Client: The target is a cytoplasmic protein from Xenorhabdus: MNTSTSTSALLAAECRKDYVHYRHLANLFSPRSQDRNFFNKKAWLQRKKFRDWSAVLVKQSKFISAFKNYGFDVIEVGDTKYDIFKGNKFIATAFYDKHTNRVWDSYDCVHHLNDYVSKIHSEYN

The starting design is a 75-residue minibinder: SKEDKEKLKYDLEDLKEQIAIYEAGEEDAQAVIDSIVQDIQQILEENPELKPIVKEFKKKNGLSELSEEYFKIIL

A model of the two together, with the target as the first chain:
Amino acid sequence: MNTSTSTSALLAAECRKDYVHYRHLANLFSPRSQDRNFFNKKAWLQRKKFRDWSAVLVKQSKFISAFKNYGFDVIEVGDTKYDIFKGNKFIATAFYDKHTNRVWDSYDCVHHLNDYVSKIHSEYN
Amino acid sequence: SKEDKEKLKYDLEDLKEQIAIYEAGEEDAQAVIDSIVQDIQQILEENPELKPIVKEFKKKNGLSELSEEYFKIIL
């Protein structure tokens, strides 16, 4: 995975592509026809998925932004897994729960995002 | 009908989103916008009592010059 592209971003982009595709197919048929409704329903499902993955991406971006404000670089290595660097120095691997806004590392220590960012900033400044 | 009312509300939100995407530079969104406008026009032709919903949506959302043109077509 590239440093700027996440699984959620790739899935959101696929949903957008599929939405547009189904809208084009629907446009071949008259409004309120069975075929148009069929393809519009498929498009509506893809739009819902796109919004769901976009919400996940916003939560992941919140994690990256929290560290970036203190001069750390963050690499997404999975949907919930991040590697944190300062310059070229590896600092930690962290896991982020987007639903609770909580972070933990390999020692099972759980922090609110702001507390964890403050801890890391204090330790490596 | 209740189903048509809900579909109209969904189509209006979708229209707003696709206009914003088009204005951000995705030209492929224009054909999608035109398709949504056609769907809305047909709903309103079949359910003229729903027109106030469209007028209220237009008023609340502070629309661009481009979206004003589309709402003129719908209404």

What does the site look like?

Consultant: It is mostly helical and rich in arginine. The binder's first helix lies against target R16, Y19, W44, R47 and R51, and its second meets target R23, N27, P31, R32, R36 and N40. Every structure and binding effect we discuss is computed rather than measured. Each step changes the template, meaning the best design so far.

Client: Binder E13 grazes target R47, and binder I43 rests against target R32. What happens to binding with E13L/I43L?

Consultant: It probably deteriorates, so the template stays. Both leucines make much the same contacts as the old residues, which leaves the drop unexplained. Removing an acid near so many arginines may contribute.

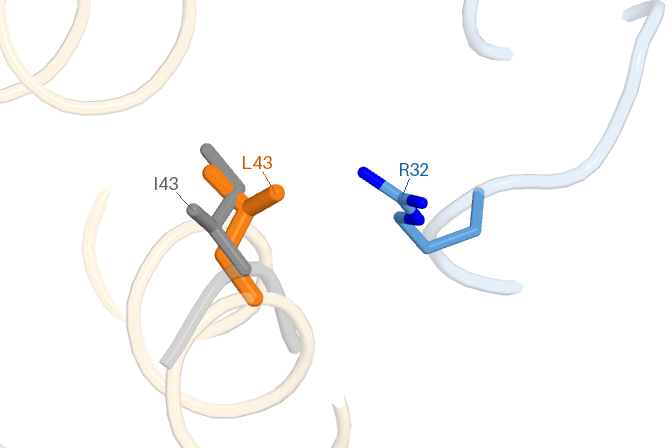
I43L beside target R32, with the old side chain gray, the new one orange and the target blue. In every panel, a dashed line is a polar contact in that particular model; the text goes by what most predictions agree on, which may be fewer bonds.

Client: Binder E17 forms salt bridges with target R47 and R51, with binder E13 nearby, while binder I43 and E46 meet target R32. Does E13K/E17R/I43K/E46V leave affinity intact?

Consultant: No, predicted affinity drops sharply, and the binder can no longer be placed reliably. Three acids disappear and three basic side chains arrive opposite arginines, so repulsion is a likely cause, though no single substitution can be blamed.

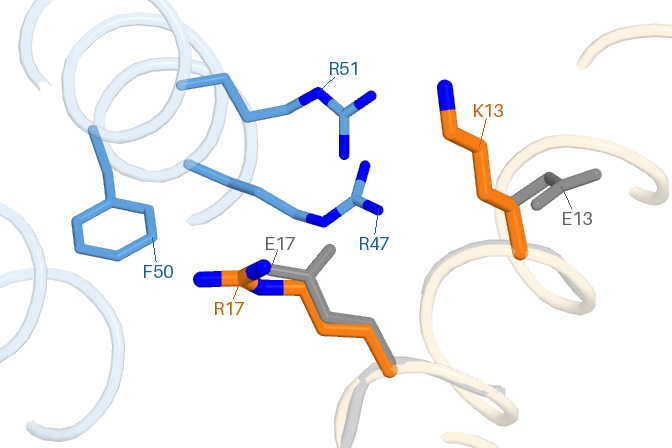
E17R and E13K with target R47, F50 and R51.

Client: Binder Y10 lies against target W44 and R47, and binder I21 against target R16. Would Y10N/I21F be a gain or a loss?

Consultant: A predicted gain, and this becomes the template. N10 hydrogen-bonds to target R47, while F21 keeps target R16 and also reaches target F50. An aromatic ring plausibly suits that arginine and phenylalanine pair, but either substitution could supply the benefit.

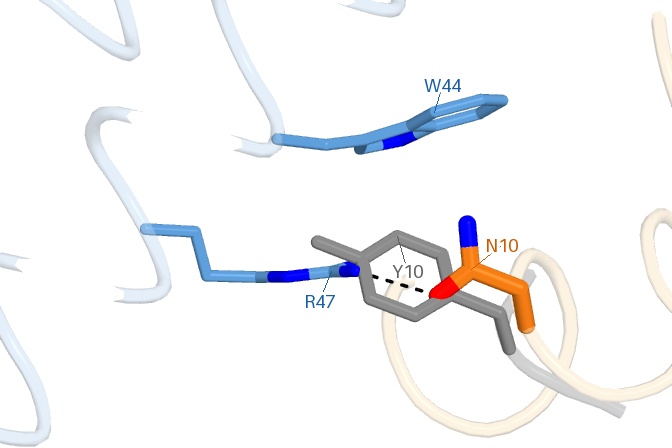
Y10N with target W44 and R47.

Client: Binder Q18 hydrogen-bonds to target R16 and Y19. Binder E26 pairs with that arginine, A29 brushes it, and Q42 touches target P31 and R32. What happens with Q18W/E26W/A29S/Q42E?

Consultant: Binding probably deteriorates greatly, and no trustworthy arrangement emerges. A bulky tryptophan may not fit where Q18 makes its hydrogen bonds, but four simultaneous changes leave the cause open.

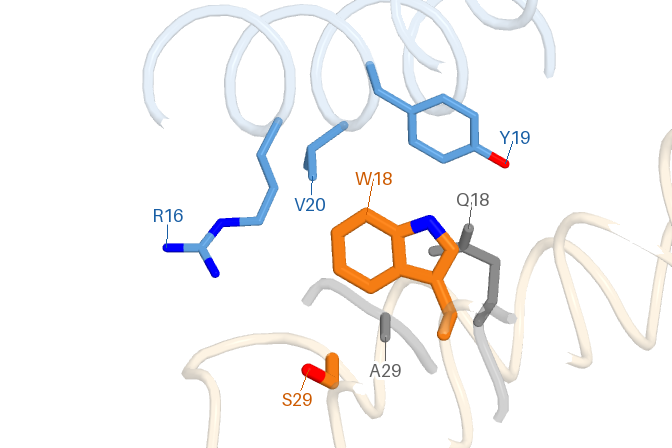
Q18W and A29S with target R16, Y19 and V20.

Client: In the template, D14 hydrogen-bonds to target Y19 and W44 and forms salt bridges with target R23 and R47. Does affinity survive D14I?

Consultant: No, it is predicted to fall steeply, with no dependable bound structure. Here one substitution is responsible. Isoleucine has neither a charge nor a side-chain hydrogen-bond acceptor, so it presumably leaves those four polar groups without their shared partner.

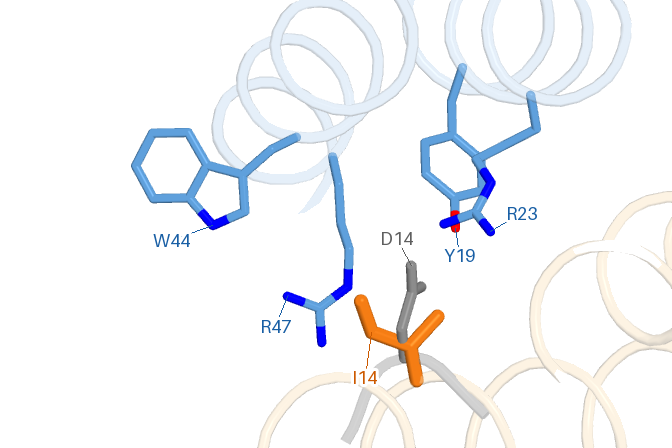
D14I among target Y19, R23, W44 and R47.

Client: Binder N10 hydrogen-bonds to target R47, and binder I36 leans on target R23. Is N10Q/I36L a gain or a loss?

Consultant: A large predicted loss, with the binder's placement uncertain. Both changes look conservative, one adding a methylene and the other moving a branch. Reach or shape may matter, but there are no reliable contacts to explain it.

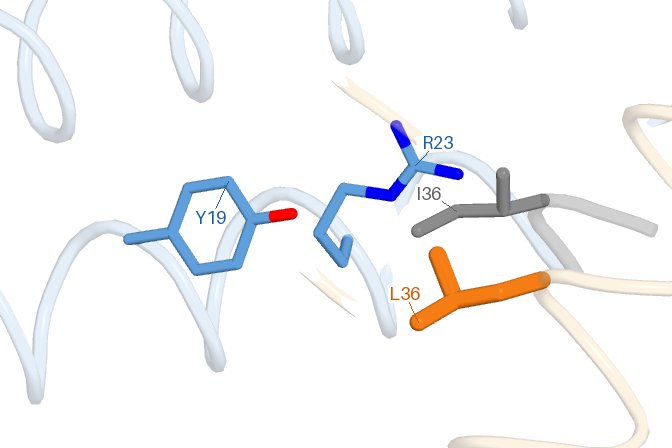
I36L with target Y19 and R23.

Client: Binder D39 bridges target R23 and R36 and hydrogen-bonds to target N40. What happens when the binder carries D39E?

Consultant: Binding probably weakens. E39 keeps all three partners, but binder D14 loses its salt bridge to target R23, and binder I43 loses contact with target R32. The longer acid seems to hold its own contacts at the expense of others.

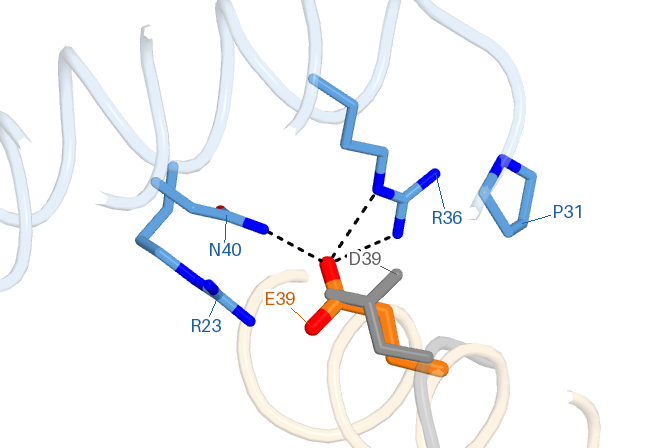
D39E with target R23, R36 and N40.

Client: Binder E17 and E26 pair with target R51 and R16, respectively. Binder A31 skims target H24, and binder S35 hydrogen-bonds to target N27 and R36. Does E17A/E26T/A31S/S35D preserve affinity?

Consultant: No, computed affinity drops a long way, and no clear binding mode remains. Two salt-bridging acids go while a small neutral hydrogen-bonding residue becomes charged. The effects cannot be separated, but adding an acid elsewhere apparently does not compensate.

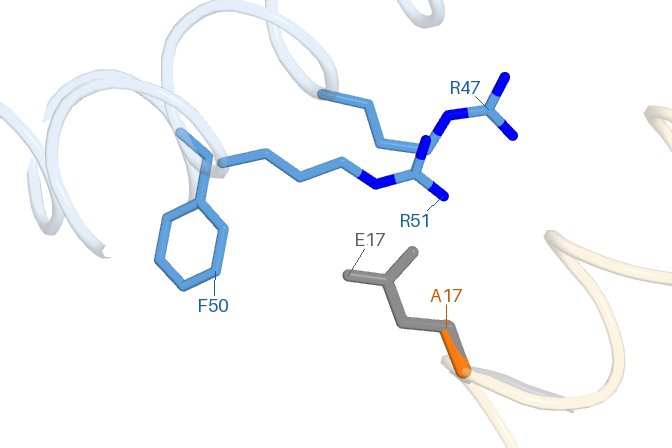
E17A with target R47, F50 and R51.

Client: Binder F21 sits against target R16 and F50, and binder Q42 against target P31 and R32. Would F21Y/Q42L help or hurt?

Consultant: It is predicted to hurt badly, leaving the complex poorly defined. Tyrosine's added hydroxyl could be hard to accommodate beside target F50, although this step does not rule out the leucine.

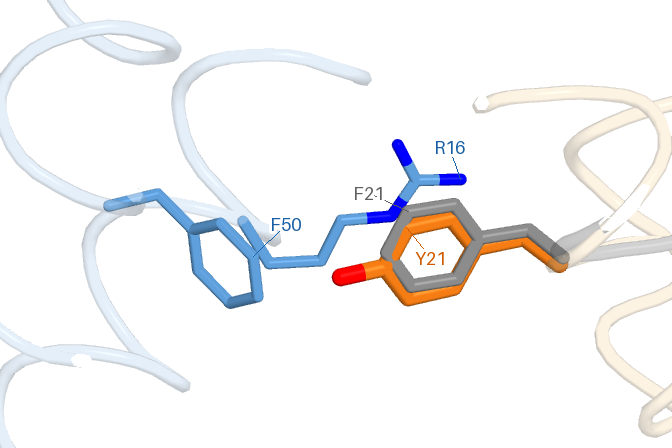
F21Y with target R16 and F50.

Client: What happens with N10M/D39Y, given that N10 bonds to target R47 and D39 holds target R23, R36 and N40?

Consultant: Binding probably becomes much weaker, and no convincing complex is modelled. Tyrosine puts a large neutral ring where a compact acid joins two arginines, and methionine gives up the hydrogen-bonding amide. Either could be costly.

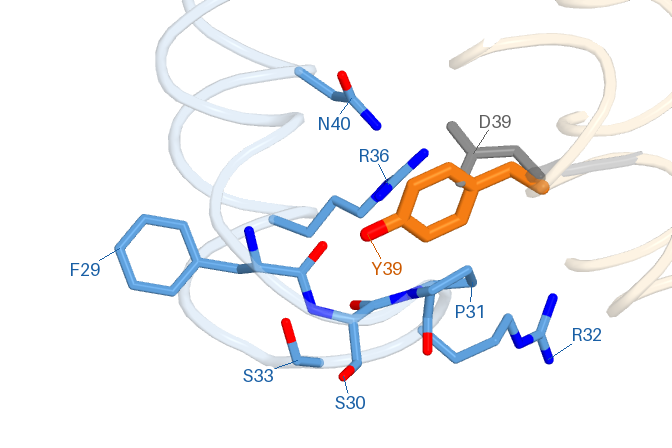
D39Y with target residues including P31, R32, R36 and N40.

Client: Binder F21 touches target R16 and F50, and binder I36 touches target R23. Binder Q38 hydrogen-bonds to target R36, and binder E46 pairs with target R32. Is affinity intact after F21I/I36L/Q38K/E46K?

Consultant: No, it is expected to drop severely, and the contacts cannot be assigned with confidence. The aromatic ring goes and two lysines approach a positive surface, so poorer packing and repulsion may combine.

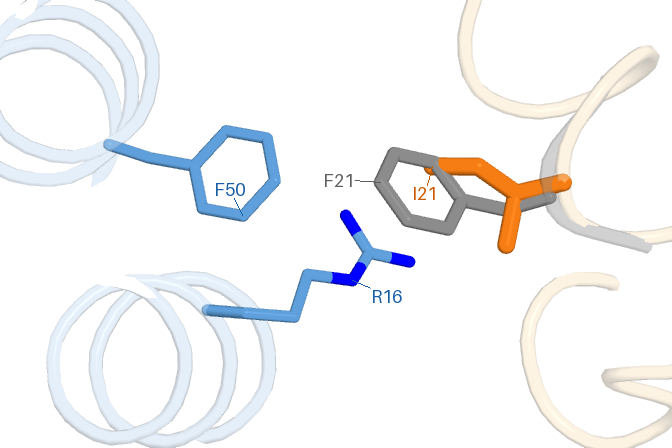
F21I with target R16 and F50.

Client: Binder D4 forms a salt bridge with target R32, and binder Q38 still bonds to target R36. Would D4Q/Q38K be a gain or a loss?

Consultant: A predicted loss. Q4 has no lasting partner, and K38 rests against target P31 instead. Binder I43 also loses target R32. New links from binder N10 to target R47 and binder E13 to target R51 apparently cannot offset the looser hold around R32 and R36.

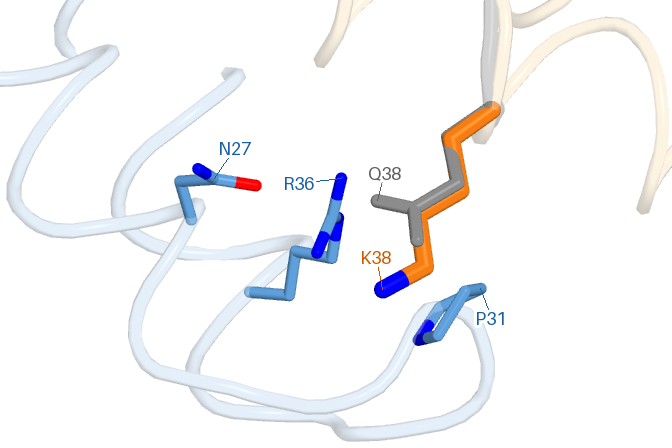
Q38K with target N27, P31 and R36.

Client: Binder Q42 lies against target P31 and R32. What happens with Q42A alone?

Consultant: Binding probably improves, and Q42A joins Y10N/I21F in the template. A42 touches only target R32, so added contacts do not explain it. Alanine favors helices and has no flexible side chain to immobilize, which may help.

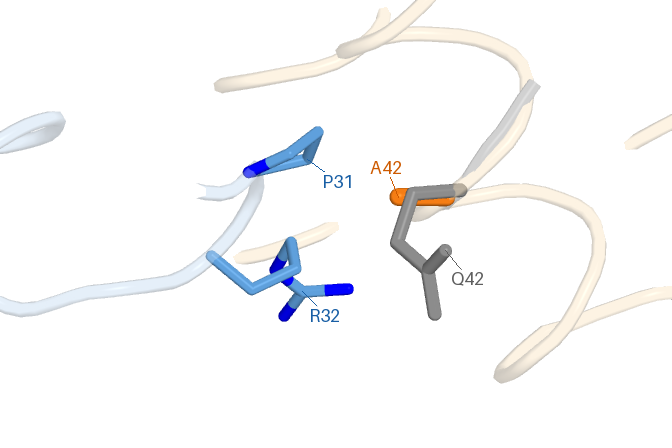
Q42A with target P31 and R32.

Client: Binder D4, E17 and D39 make salt bridges to target R32, R51 and the R23 and R36 pair, respectively, while binder F21 meets target R16 and F50. Does D4Q/E17D/F21Y/D39F leave affinity intact?

Consultant: No, predicted affinity falls heavily, without a credible bound arrangement. Losing two acids and shortening a third probably undermines the charge pairing. Both variants containing F21Y fare badly, but neither isolates it.

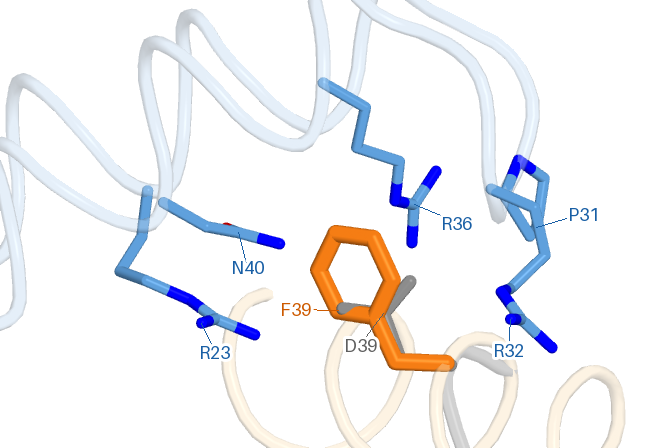
D39F with target R23, R32, R36 and N40.

Client: Binder K7 and D11 only brush target N37 and W44, respectively. Binder Q18 bonds to target R16 and Y19, and binder I19 has no consistent target contact. Is K7Q/D11S/Q18N/I19V a gain or a loss?

Consultant: A predicted gain, and all four enter the template. Q7 hydrogen-bonds to target R32 and lies against target W44, while N18 keeps the glutamine's partners. S11 and V19 add little or no direct contact. Binder E3 and E13 gain salt bridges to target K41 and R51, and binder N10 gains a backbone hydrogen bond with target R47.

In exchange, binder S35 loses hydrogen bonds to target N27 and R36, and binder D14 packs less against target R47. Replacing a lysine with a neutral amide near arginine is a plausible benefit, but the credit belongs to the group.

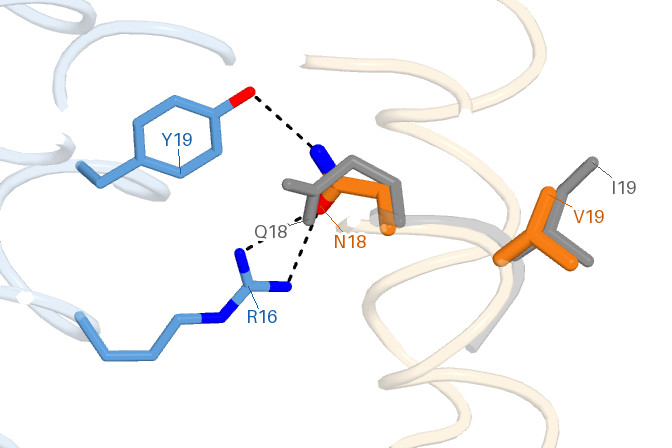
Q18N and I19V with target R16 and Y19.

Client: Binder E13 now pairs with target R47 and R51, and binder E26 with target R16. Binder D4 and A42 both meet target R32. What happens with D4E/E13R/E26R/A42I?

Consultant: Binding probably deteriorates. E4 keeps its salt bridge and I42 touches target P31 and R32, but R26 has no stable partner, and R13 brings positive charge close to target R47 and R51. That repulsion is a likely contributor, along with lost packing by binder S35 and E46.

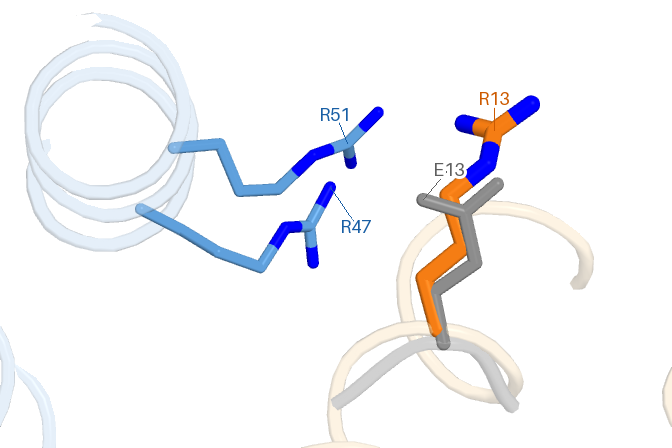
E13R with target R47 and R51.

Client: Binder E26 has that salt bridge to target R16, which binder A29 only grazes. Does E26S/A29T leave affinity intact?

Consultant: Yes, predicted affinity is about level, and the template is unchanged. S26 gives up the bridge, and T29 remains a marginal contact. This loop salt bridge seems dispensable, perhaps because water competes well for its charges.

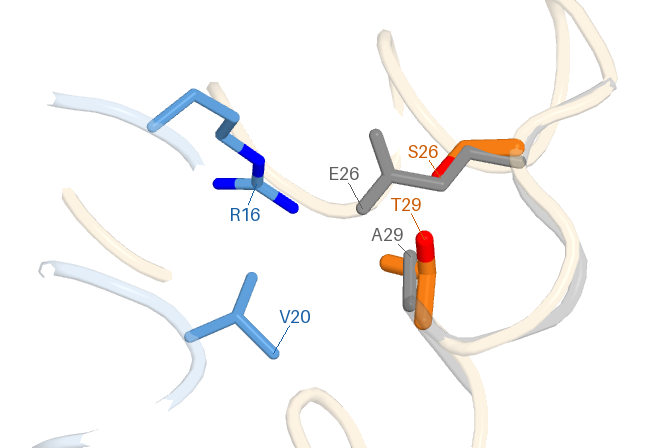
E26S and A29T with target R16 and V20.

Client: Binder I36 now lightly touches target Y19 and R23, and binder A42 rests on target R32. Would I36F/A42K be a gain or a loss?

Consultant: A predicted loss. F36 presses against target R23 and K42 against target P31 and R32, but binder E46 stops packing against that last arginine. Binder S35 trades packing for a hydrogen bond at target N27. The lysine's charge or the added bulk may outweigh the new contacts.

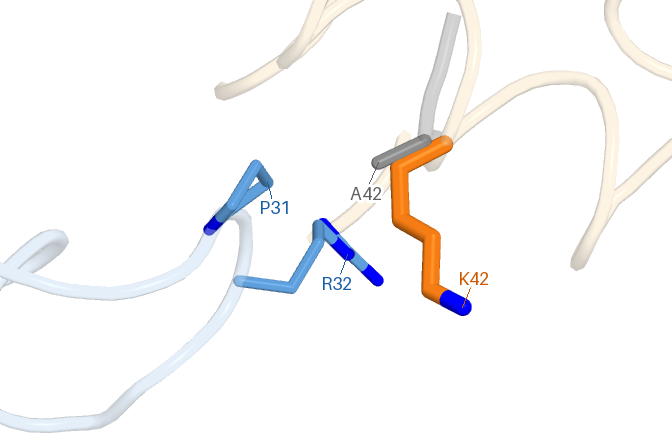
A42K with target P31 and R32.

Client: Binder N10 meets target W44 and R47, and binder F21 meets target R16 and F50. Binder V32 lies on target Y19 and R23, and binder S35 contacts target R23, N27 and R36. What happens with N10Y/F21A/V32I/S35R?

Consultant: Binding probably deteriorates greatly. Y10 keeps the backbone hydrogen bond with target R47 but loses the side-chain one. A21 scarcely reaches target R16 and loses F50, while I32 shifts from target Y19 to V20. R35 no longer bonds to target R23 and adds positive charge near it. The missing ring and the new charge are reasonable suspects, though neither is isolated.

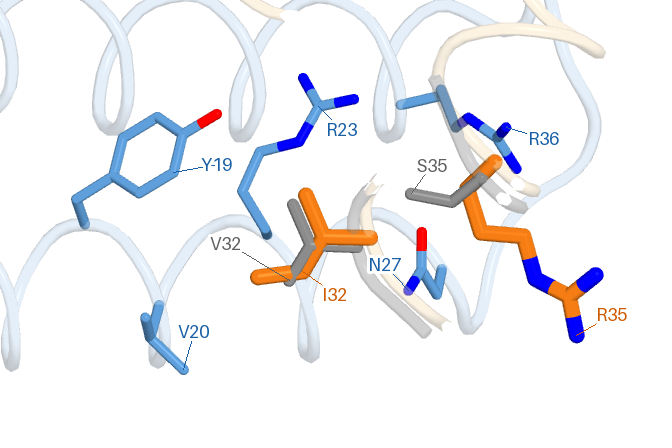
S35R and V32I with target Y19, V20, R23, N27 and R36.

Client: Which design comes out best overall?

Consultant: The template carrying K7Q/Y10N/D11S/Q18N/I19V/I21F/Q42A. It is predicted to bind far better than the start, with a confidently modelled interface. Its sequence is: SKEDKEQLKNSLEDLKENVAFYEAGEEDAQAVIDSIVQDIQAILEENPELKPIVKEFKKKNGLSELSEEYFKIIL

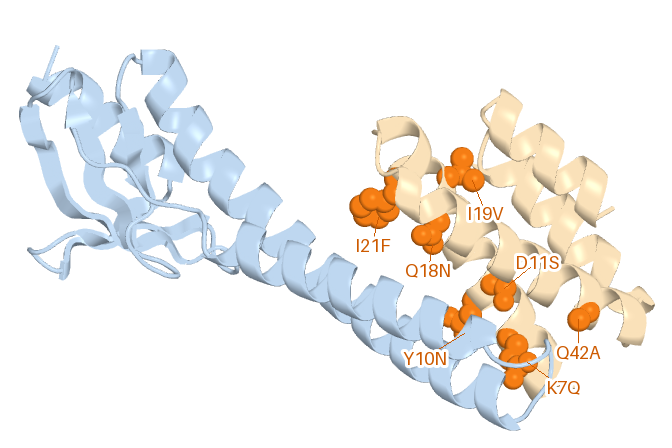
The final complex, with the target pale blue, the binder pale orange and side chains that differ from the start as orange spheres.

Client: So what does this target want from a binder?

Consultant: The predictions favor well-placed acids facing its arginines. The clearest cases are binder D14, between target Y19, R23, W44 and R47, and binder D39, facing target R23, R36 and N40, where even glutamate does worse. Binder E3, D4, E13, E17 and E46 extend the charge pairing, whereas E26 appears optional.

Around those acids, they favor neutral amides at binder positions 7, 10 and 18, and phenylalanine at 21 against target R16 and F50, although that evidence comes from grouped substitutions. On the binder's second helix, they favor alanine at 42 and keeping V32, S35, I36 and I43.

They argue against adding lysine or arginine opposite the target's arginines, replacing the central aspartates with hydrophobic residues, and enlarging side chains merely to gain contact.